The target was an SCP domain-containing protein from Myxococcota.

Target sequence: MKTMRWWFVAVLLGTAACGDADAGMDGCSDPELEVCQVFALVNEERAAAGLPAYTWNRELGISAQLHADDMVDQSYFSHTSLDGRTFDQRMRDAGYDGGPRGENIALGQRSAEQVMGDWMDSDGHRRNILSSNSNEIGVGFLDNRWVQNFGFADRSGE

Starting minibinder sequence: MTKEERQALGRELLAKIVAIVEENFDALYTGKEVTRTVTVGDEELRVRLTRRALEKDILDESNGVRVTDLAGNPVSIAALLSDDDQ

Structure prediction before any mutation:
């Protein structure tokens, strides 16, 4: 297949149809980004368990990324931000309009495969990844901090 | 000690715990425990870490992080960071 034909279709759809929606977070399809690798692996685990795929949510991605950034910038590792906010407040501050459901964090893992393995080996983290009560996810990564934010929203009328 | 001074000590301790985790990731990942002495303000504290610190909130002392002074008295990171007037 010629690269020109694929390139034109992708570029035209991206530029013509998705001004504000083309944040790169709506489908997280870049295999070189660690957050997209985690998103793909989460949905592989869900498929293996017979569960519907999580949908990437832009605001959950922003919330997760800002928390990863803050943990690196301020040298800490916690579900509670140094300013006292919990994950549900961070999601709301990022503009998430669904129901917060959970958060997974990790420190030091060097690849999406490594962090997913650790989370799946932990009952509480695995419960968030395989939840029937969530349908949306965002992922953040900086340096050696990994964050997943989980939510639920009924988007069927959108 | 003011709330601001106490919270600054809590943040200093957190940063040092994170540094120990980063420097000792491979040992922790394979299930080895790591114990280090750090200076926080004017105090020497002993930090004991297990693999659980790689994926669990380190403010919860049951999650693979234990901090004591040199006499063995527990030190709570969450209490240092609290907004309570103490």
């Amino acid at each position: 297949m010629k690269t020109m034909r694929w390139w034109f279709v992708a570029v035209l759809l991206g530029t013509a149809a998705c001004g504000d929606a083309d944040a790169g977070m709506d489908g997280c399809s870049d295999p070189e980004l660690e957050v997209c690798q985690v998103f793909a692996l989460v949905n592989e685990e869900r498929a293996a368990a017979g569960l519907p795929a999580y949908t990437w949510n832009r605001e959950l991605g922003i919330s997760a990324q800002l928390h990863a950034d803050d943990m690196v910038d301020q040298s800490y590792f916690s579900h509670t931000s140094l300013d006292g906010r919990t994950f549900d407040q961070r999601m709301r501050d990022a503009g998430y309009d669904g129901g917060p459901r959970g958060e997974n964090i990790a420190l030091g893992q060097r690849s999406a495969e490594q962090v997913m393995g650790d989370w799946m080996d932990s009952d509480g983290h695995r419960r968030n990844i395989l939840s029937s009560n969530s349908n949306e996810i965002g992922v953040g990564f900086l340096d050696n901090r990994w964050v997943q934010n989980f939510g639920f929203a009924d988007r069927s009328g959108e | 000690m003011t709330k601001e001074e106490r919270q600054a000590l809590g943040r200093e301790l957190l940063a040092k715990i994170v540094a120990i985790v980063e420097e000792n990731f491979d040992a922790l990942y394979t299930g080895k425990e790591v114990t280090r002495t750090v200076t926080v303000g004017d105090e020497e504290l002993r930090v004991r870490l297990t693999r659980r610190a790689l994926e669990k909130d380190i403010l919860d002392e049951s999650n693979g992080v234990r901090v004591t002074d040199l006499a063995g008295n527990p030190v709570s990171i969450a209490a240092l960071l609290s907004d309570d007037d103490q």

All structures and effects described here were computed from models of the binding interface, and none was measured.

The first step made K56N in a binder loop, and its predicted effect was strongly positive. In the starting design, K56 hydrogen-bonded to target S122 and lay against target H125, whereas N56 only grazed target F77 and H125. The design thus improved while giving up contacts, so the contacts do not explain the gain. One possibility is that a long, positively charged side chain was costly to hold against this patch. The K56N design became the reference, the best design so far, on which the next mutations were made and judged.

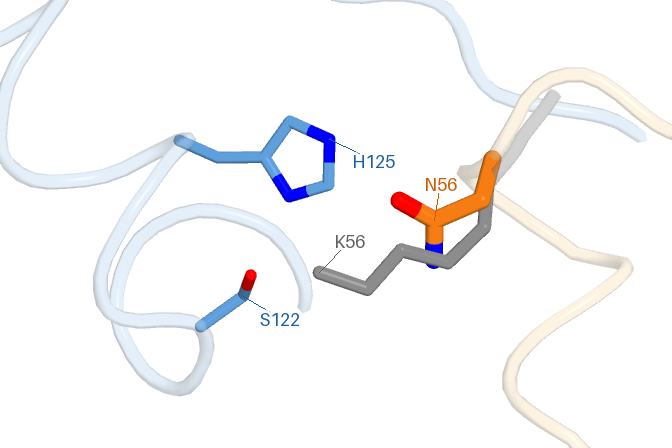
Binder mutation K56N beside target S122 and H125, with the old side chain in gray, the new one in orange and the target residues in blue. Each close-up shows one of several predicted models, with close polar atoms joined by dashes; the text follows the consensus of the predictions, so the two can differ.

E22S/F25V, in the binder's first helix, was predicted to be strongly deleterious. E22 had formed a hydrogen bond with target N144 and a salt bridge with target R145, while F25 had rested on target G108, Q109 and Q114. The variant could not be placed reliably on the target. Serine lacks the charge and reach of glutamate, and valine covers much less surface than a phenyl ring, so either mutation or both could have been responsible. Neither was kept.

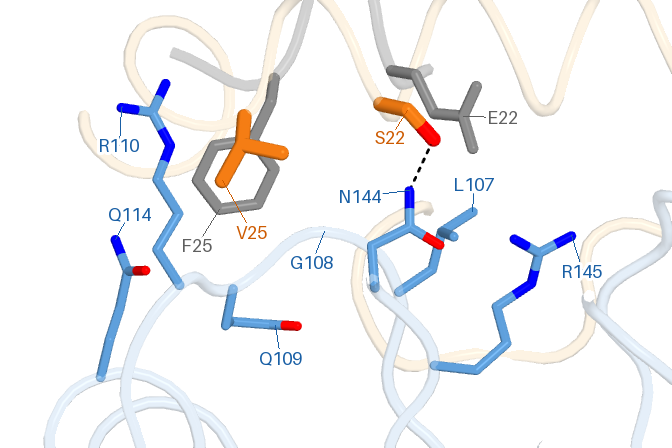
Binder mutations E22S/F25V with target L107, G108, Q109, R110, Q114, N144 and R145.

The next step, A53W in the binder loop, had a negative predicted effect. A53 had made only faint contact with target F77, and the much larger tryptophan settled against target L107. Binder E55 and D57 picked up contacts, and E55 moved away from the like charge of target D118. However, binder L54 lost its backbone hydrogen bond with target L107, and binder F25 came off target Q114. The bulky ring probably shifted the loop at the expense of a more useful backbone pairing. The reference retained A53.

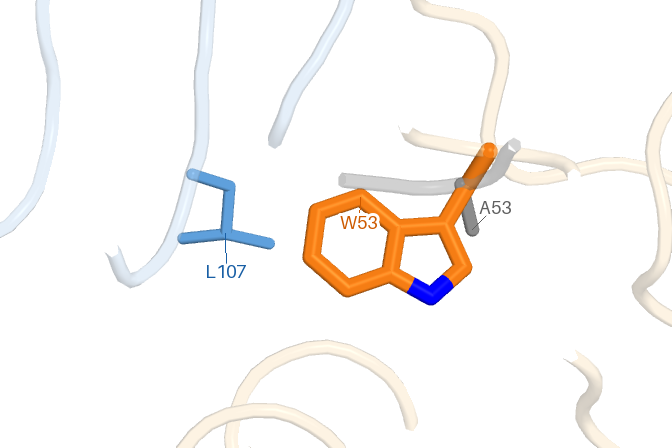
Binder mutation A53W next to target L107.

For D26N, in the first helix, the prediction was strongly negative. Binder D26 had formed a salt bridge with target R110, but N26 hardly engaged that arginine. Asparagine is almost the same size and shape as aspartate and carries no charge, which makes this a fairly clean comparison. It suggests that the negative charge was what mattered opposite R110. The mutation was dropped.

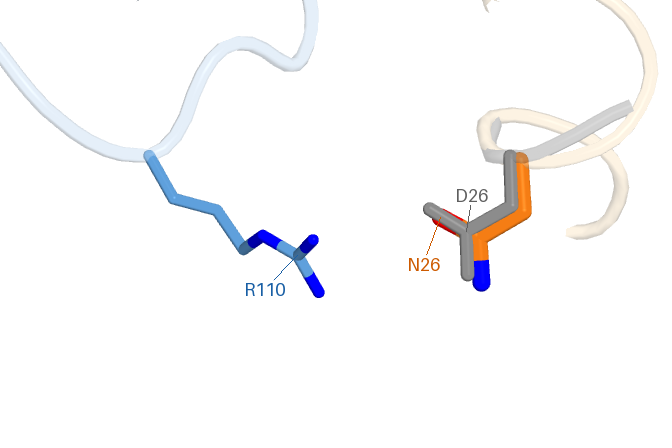
Binder mutation D26N next to target R110.

V18A/L54M changed the first helix and the loop together and was predicted to be highly deleterious. In the reference, binder V18 sat against the ring of target Y76, and the backbone of binder L54 paired with that of target L107. No dependable bound arrangement emerged for the variant. Alanine would offer the tyrosine less hydrophobic surface, and methionine might alter how the loop sits even though it has the same backbone groups. The two effects could not be separated, and the reference was unchanged.

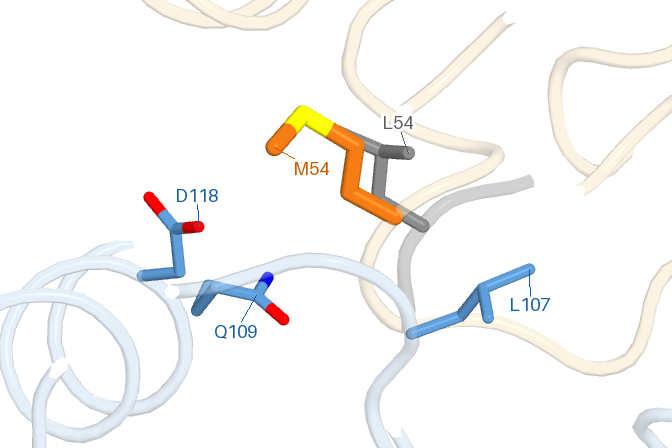
Binder mutation L54M with target L107, Q109 and D118.

The loop mutation D57E had a large negative predicted effect. Binder D57 had nestled against target S78 and H79, hydrogen-bonding to S78 and to the backbone of H79, and E57 made the same kinds of contact. The visible loss lay elsewhere, in the hydrogen bond from binder Y29 to target D118. Fitting an extra methylene into the same site may have nudged the whole binder, although the contacts do not fully account for so large a penalty. D57 stayed.

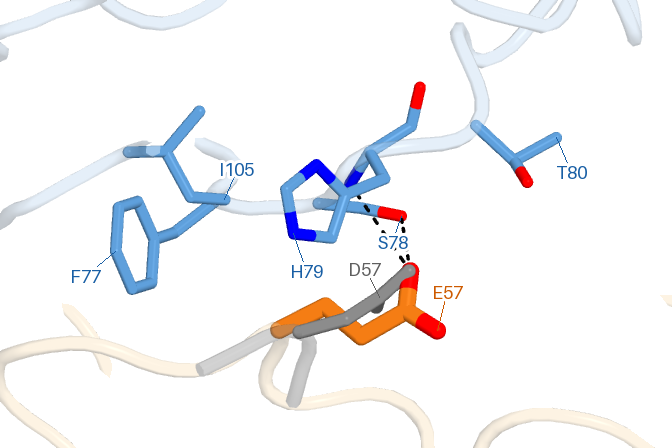
Binder mutation D57E among target F77, S78, H79, T80 and I105.

The step F25S/D57F was predicted to be strongly deleterious. It removed the binder ring that had covered target G108, Q109 and Q114, and it put a ring with no hydrogen-bonding groups where aspartate had bonded to target S78 and H79. The modelled placement of the variant was too uncertain to show new contacts. Both mutations plausibly mismatched their surroundings, but this step could not apportion the blame, and the pair was discarded.

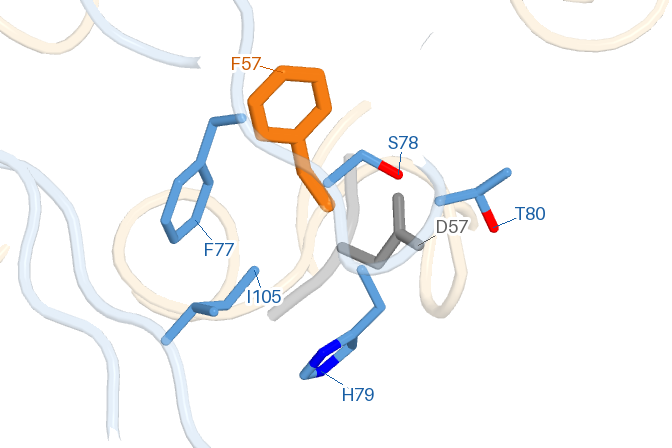
Binder mutation D57F, with the variant laid onto the earlier design's pose, near target F77, S78, H79, T80 and I105.

F25A, made alone, gave a strongly negative prediction. With only a methyl group in place of the ring over target G108, Q109 and Q114, the binder again had no well-defined position on the target. This step isolated binder position 25 and showed that losing the phenylalanine was enough for a large setback. A broad, flat side chain probably suits this stretch because glycine leaves the target backbone open to close packing. The reference kept F25.

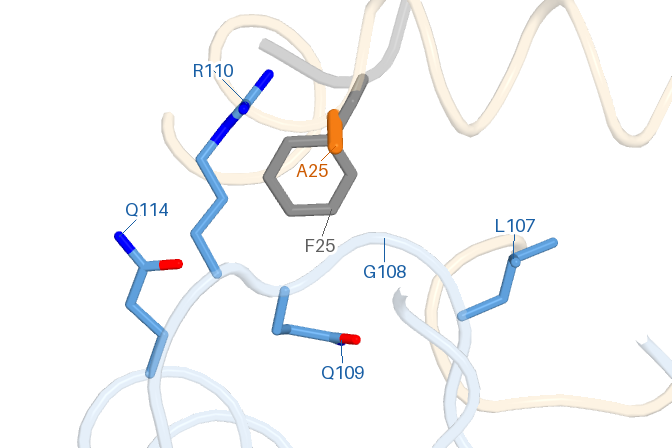
Binder mutation F25A with target L107, G108, Q109, R110 and Q114.

N56F returned to binder loop position 56 and was predicted to be neutral. F56 leaned on target H125, which the asparagine had only brushed, and binder E55 gained a hydrogen bond to the same histidine. These added contacts brought no net benefit. Because a small amide and a large aromatic fared alike, the earlier gain from K56N more likely came from removing lysine than from anything particular to asparagine. N56 remained in the reference.

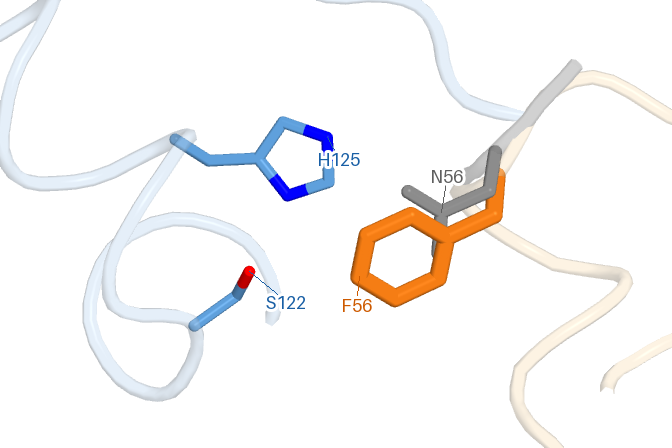
Binder mutation N56F beside target S122 and H125.

With Y29R, in the first helix, the predicted effect was positive. Binder Y29 had lain against target Q114 and D118 and hydrogen-bonded to D118. R29 preserved the contact with Q114 and formed a salt bridge with D118. Arginine seems well suited here, since its long stem can run along the glutamine while its charged tip meets the carboxylate. The mutation was carried forward, making K56N/Y29R the reference.

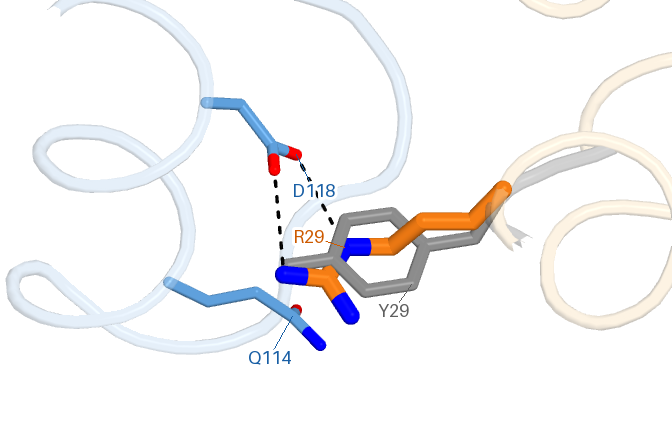
Binder mutation Y29R beside target Q114 and D118.

E55Y/I58F, both in the binder loop, was predicted to be strongly beneficial. E55 had held a negative charge close to target D118. Y55 removed that repulsion and spread across target A106, D118, S122 and H125, while keeping the hydrogen bond from its backbone to H125. F58 preserved the backbone pairing and side-chain contact that I58 had made with target F77, and it also reached target L107. Nearby, the backbone of binder L54 gained a hydrogen bond to target Q109. Charge relief and broader aromatic packing may both have helped, but neither mutation was tested alone. Both joined the reference.

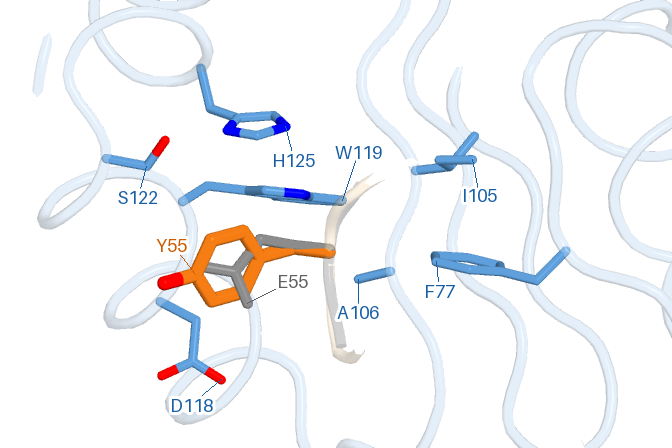
Binder mutation E55Y among target F77, I105, A106, D118, W119, S122 and H125.

The loop mutation R51K had essentially no predicted effect. Binder R51 had formed a salt bridge with target D118, whereas K51 made no consistent contact with the target. That bridge therefore appeared dispensable in this design, perhaps because binder R29 already paired with D118 and lysine still supplied a positive charge in the area. With nothing gained, the reference kept R51.

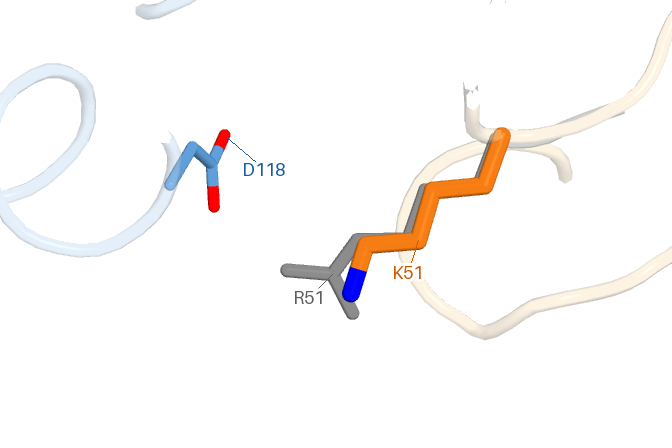
Binder mutation R51K next to target D118.

L14V, in the first helix, was predicted to be deleterious. Leucine and valine both contacted target Y76, but in the variant the neighbouring binder residue A15 lost its backbone hydrogen bond with target S75. The shorter, beta-branched valine may have changed how the helix rested on the tyrosine, and it is also generally less favorable in a helix than leucine. The mutation was not carried forward.

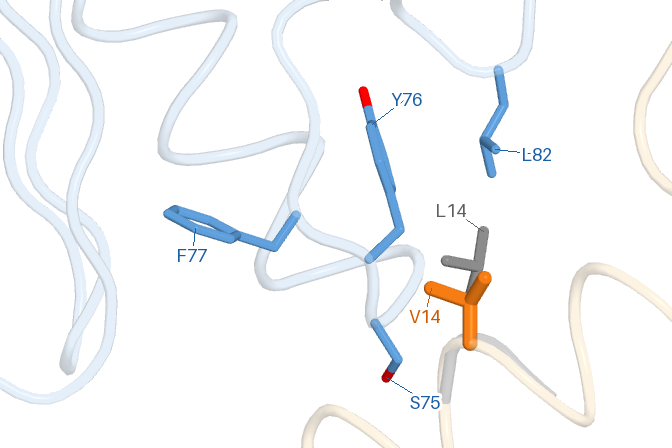
Binder mutation L14V with target S75, Y76, F77 and L82.

For F25S/R29N, a turn apart on the first helix, the predicted effect was strongly negative. In the reference, binder F25 covered target G108, Q109 and R110, while binder R29 lay along target Q114 and paired with target D118. S25 only skimmed G108 and R110, and N29 scarcely reached Q114 and D118. The short polar side chains thus gave up both packing and a salt bridge. The result agreed with the earlier sensitivity of position 25, but the share due to each mutation was unknown. Both were rejected.

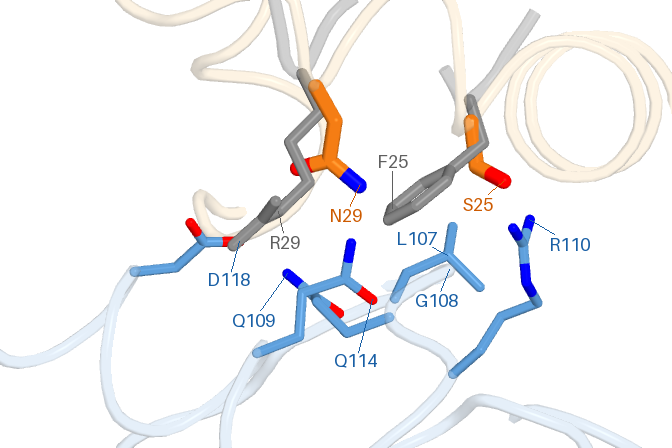
Binder mutations F25S/R29N with target L107, G108, Q109, R110, Q114 and D118.

The step L54K, in the binder loop, was predicted to be highly deleterious. K54 kept the backbone pairing with target L107 but lost the backbone hydrogen bond to target Q109. Elsewhere, binder R51 lost its salt bridge with target D118, and binder D57 no longer pressed against target H79. Since R51K had given up that bridge at no evident cost, its loss alone is an unlikely explanation. More probably, replacing a hydrophobic side chain with a charged one unsettled the loop as a whole. The reference retained L54.

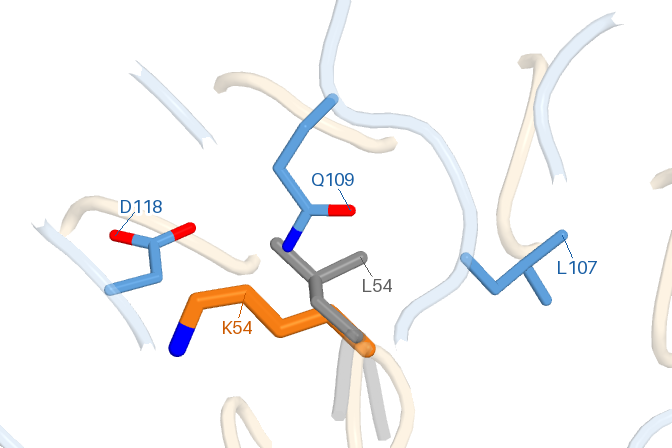
Binder mutation L54K with target L107, Q109 and D118.

The best design overall was Y29R/E55Y/K56N/I58F. Together these mutations had a strongly positive predicted effect relative to the start, and the interface was modelled with confidence.

Final minibinder sequence: MTKEERQALGRELLAKIVAIVEENFDALRTGKEVTRTVTVGDEELRVRLTRRALYNDFLDESNGVRVTDLAGNPVSIAALLSDDDQ

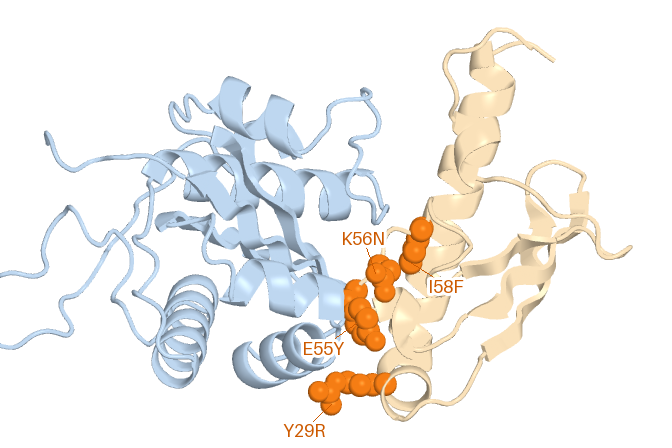
The whole final complex, with the target in pale blue, the binder in pale orange and the side chains that differ from the start as orange spheres.

The predictions favored a binder that engaged this target with both its first helix and a loop. On the helix, they favored leucine over valine at position 14 against target Y76, a broad ring at 25 over target G108 to R110, a negative charge at 26 opposite target R110, and arginine at 29 opposite target D118. Binder V18 on target Y76 and binder E22 at target N144 and R145 also belonged to the interface, although they were only mutated alongside other positions.

In the loop, the predictions favored leucine at 54, with its backbone paired to target L107, and the short aspartate at 57 against target S78 and H79. Aromatic residues at 55 and 58 were favored as a pair, the first beside target D118 and H125 and the second on target F77 and L107. Binder position 56 accepted asparagine or phenylalanine, and 51 accepted arginine or lysine. The choices predicted to be worth avoiding were a small residue at 25, loss of the charge at 26, tryptophan at 53, lysine at 54 or 56, a longer acid at 57, and possibly an acid at 55 near target D118.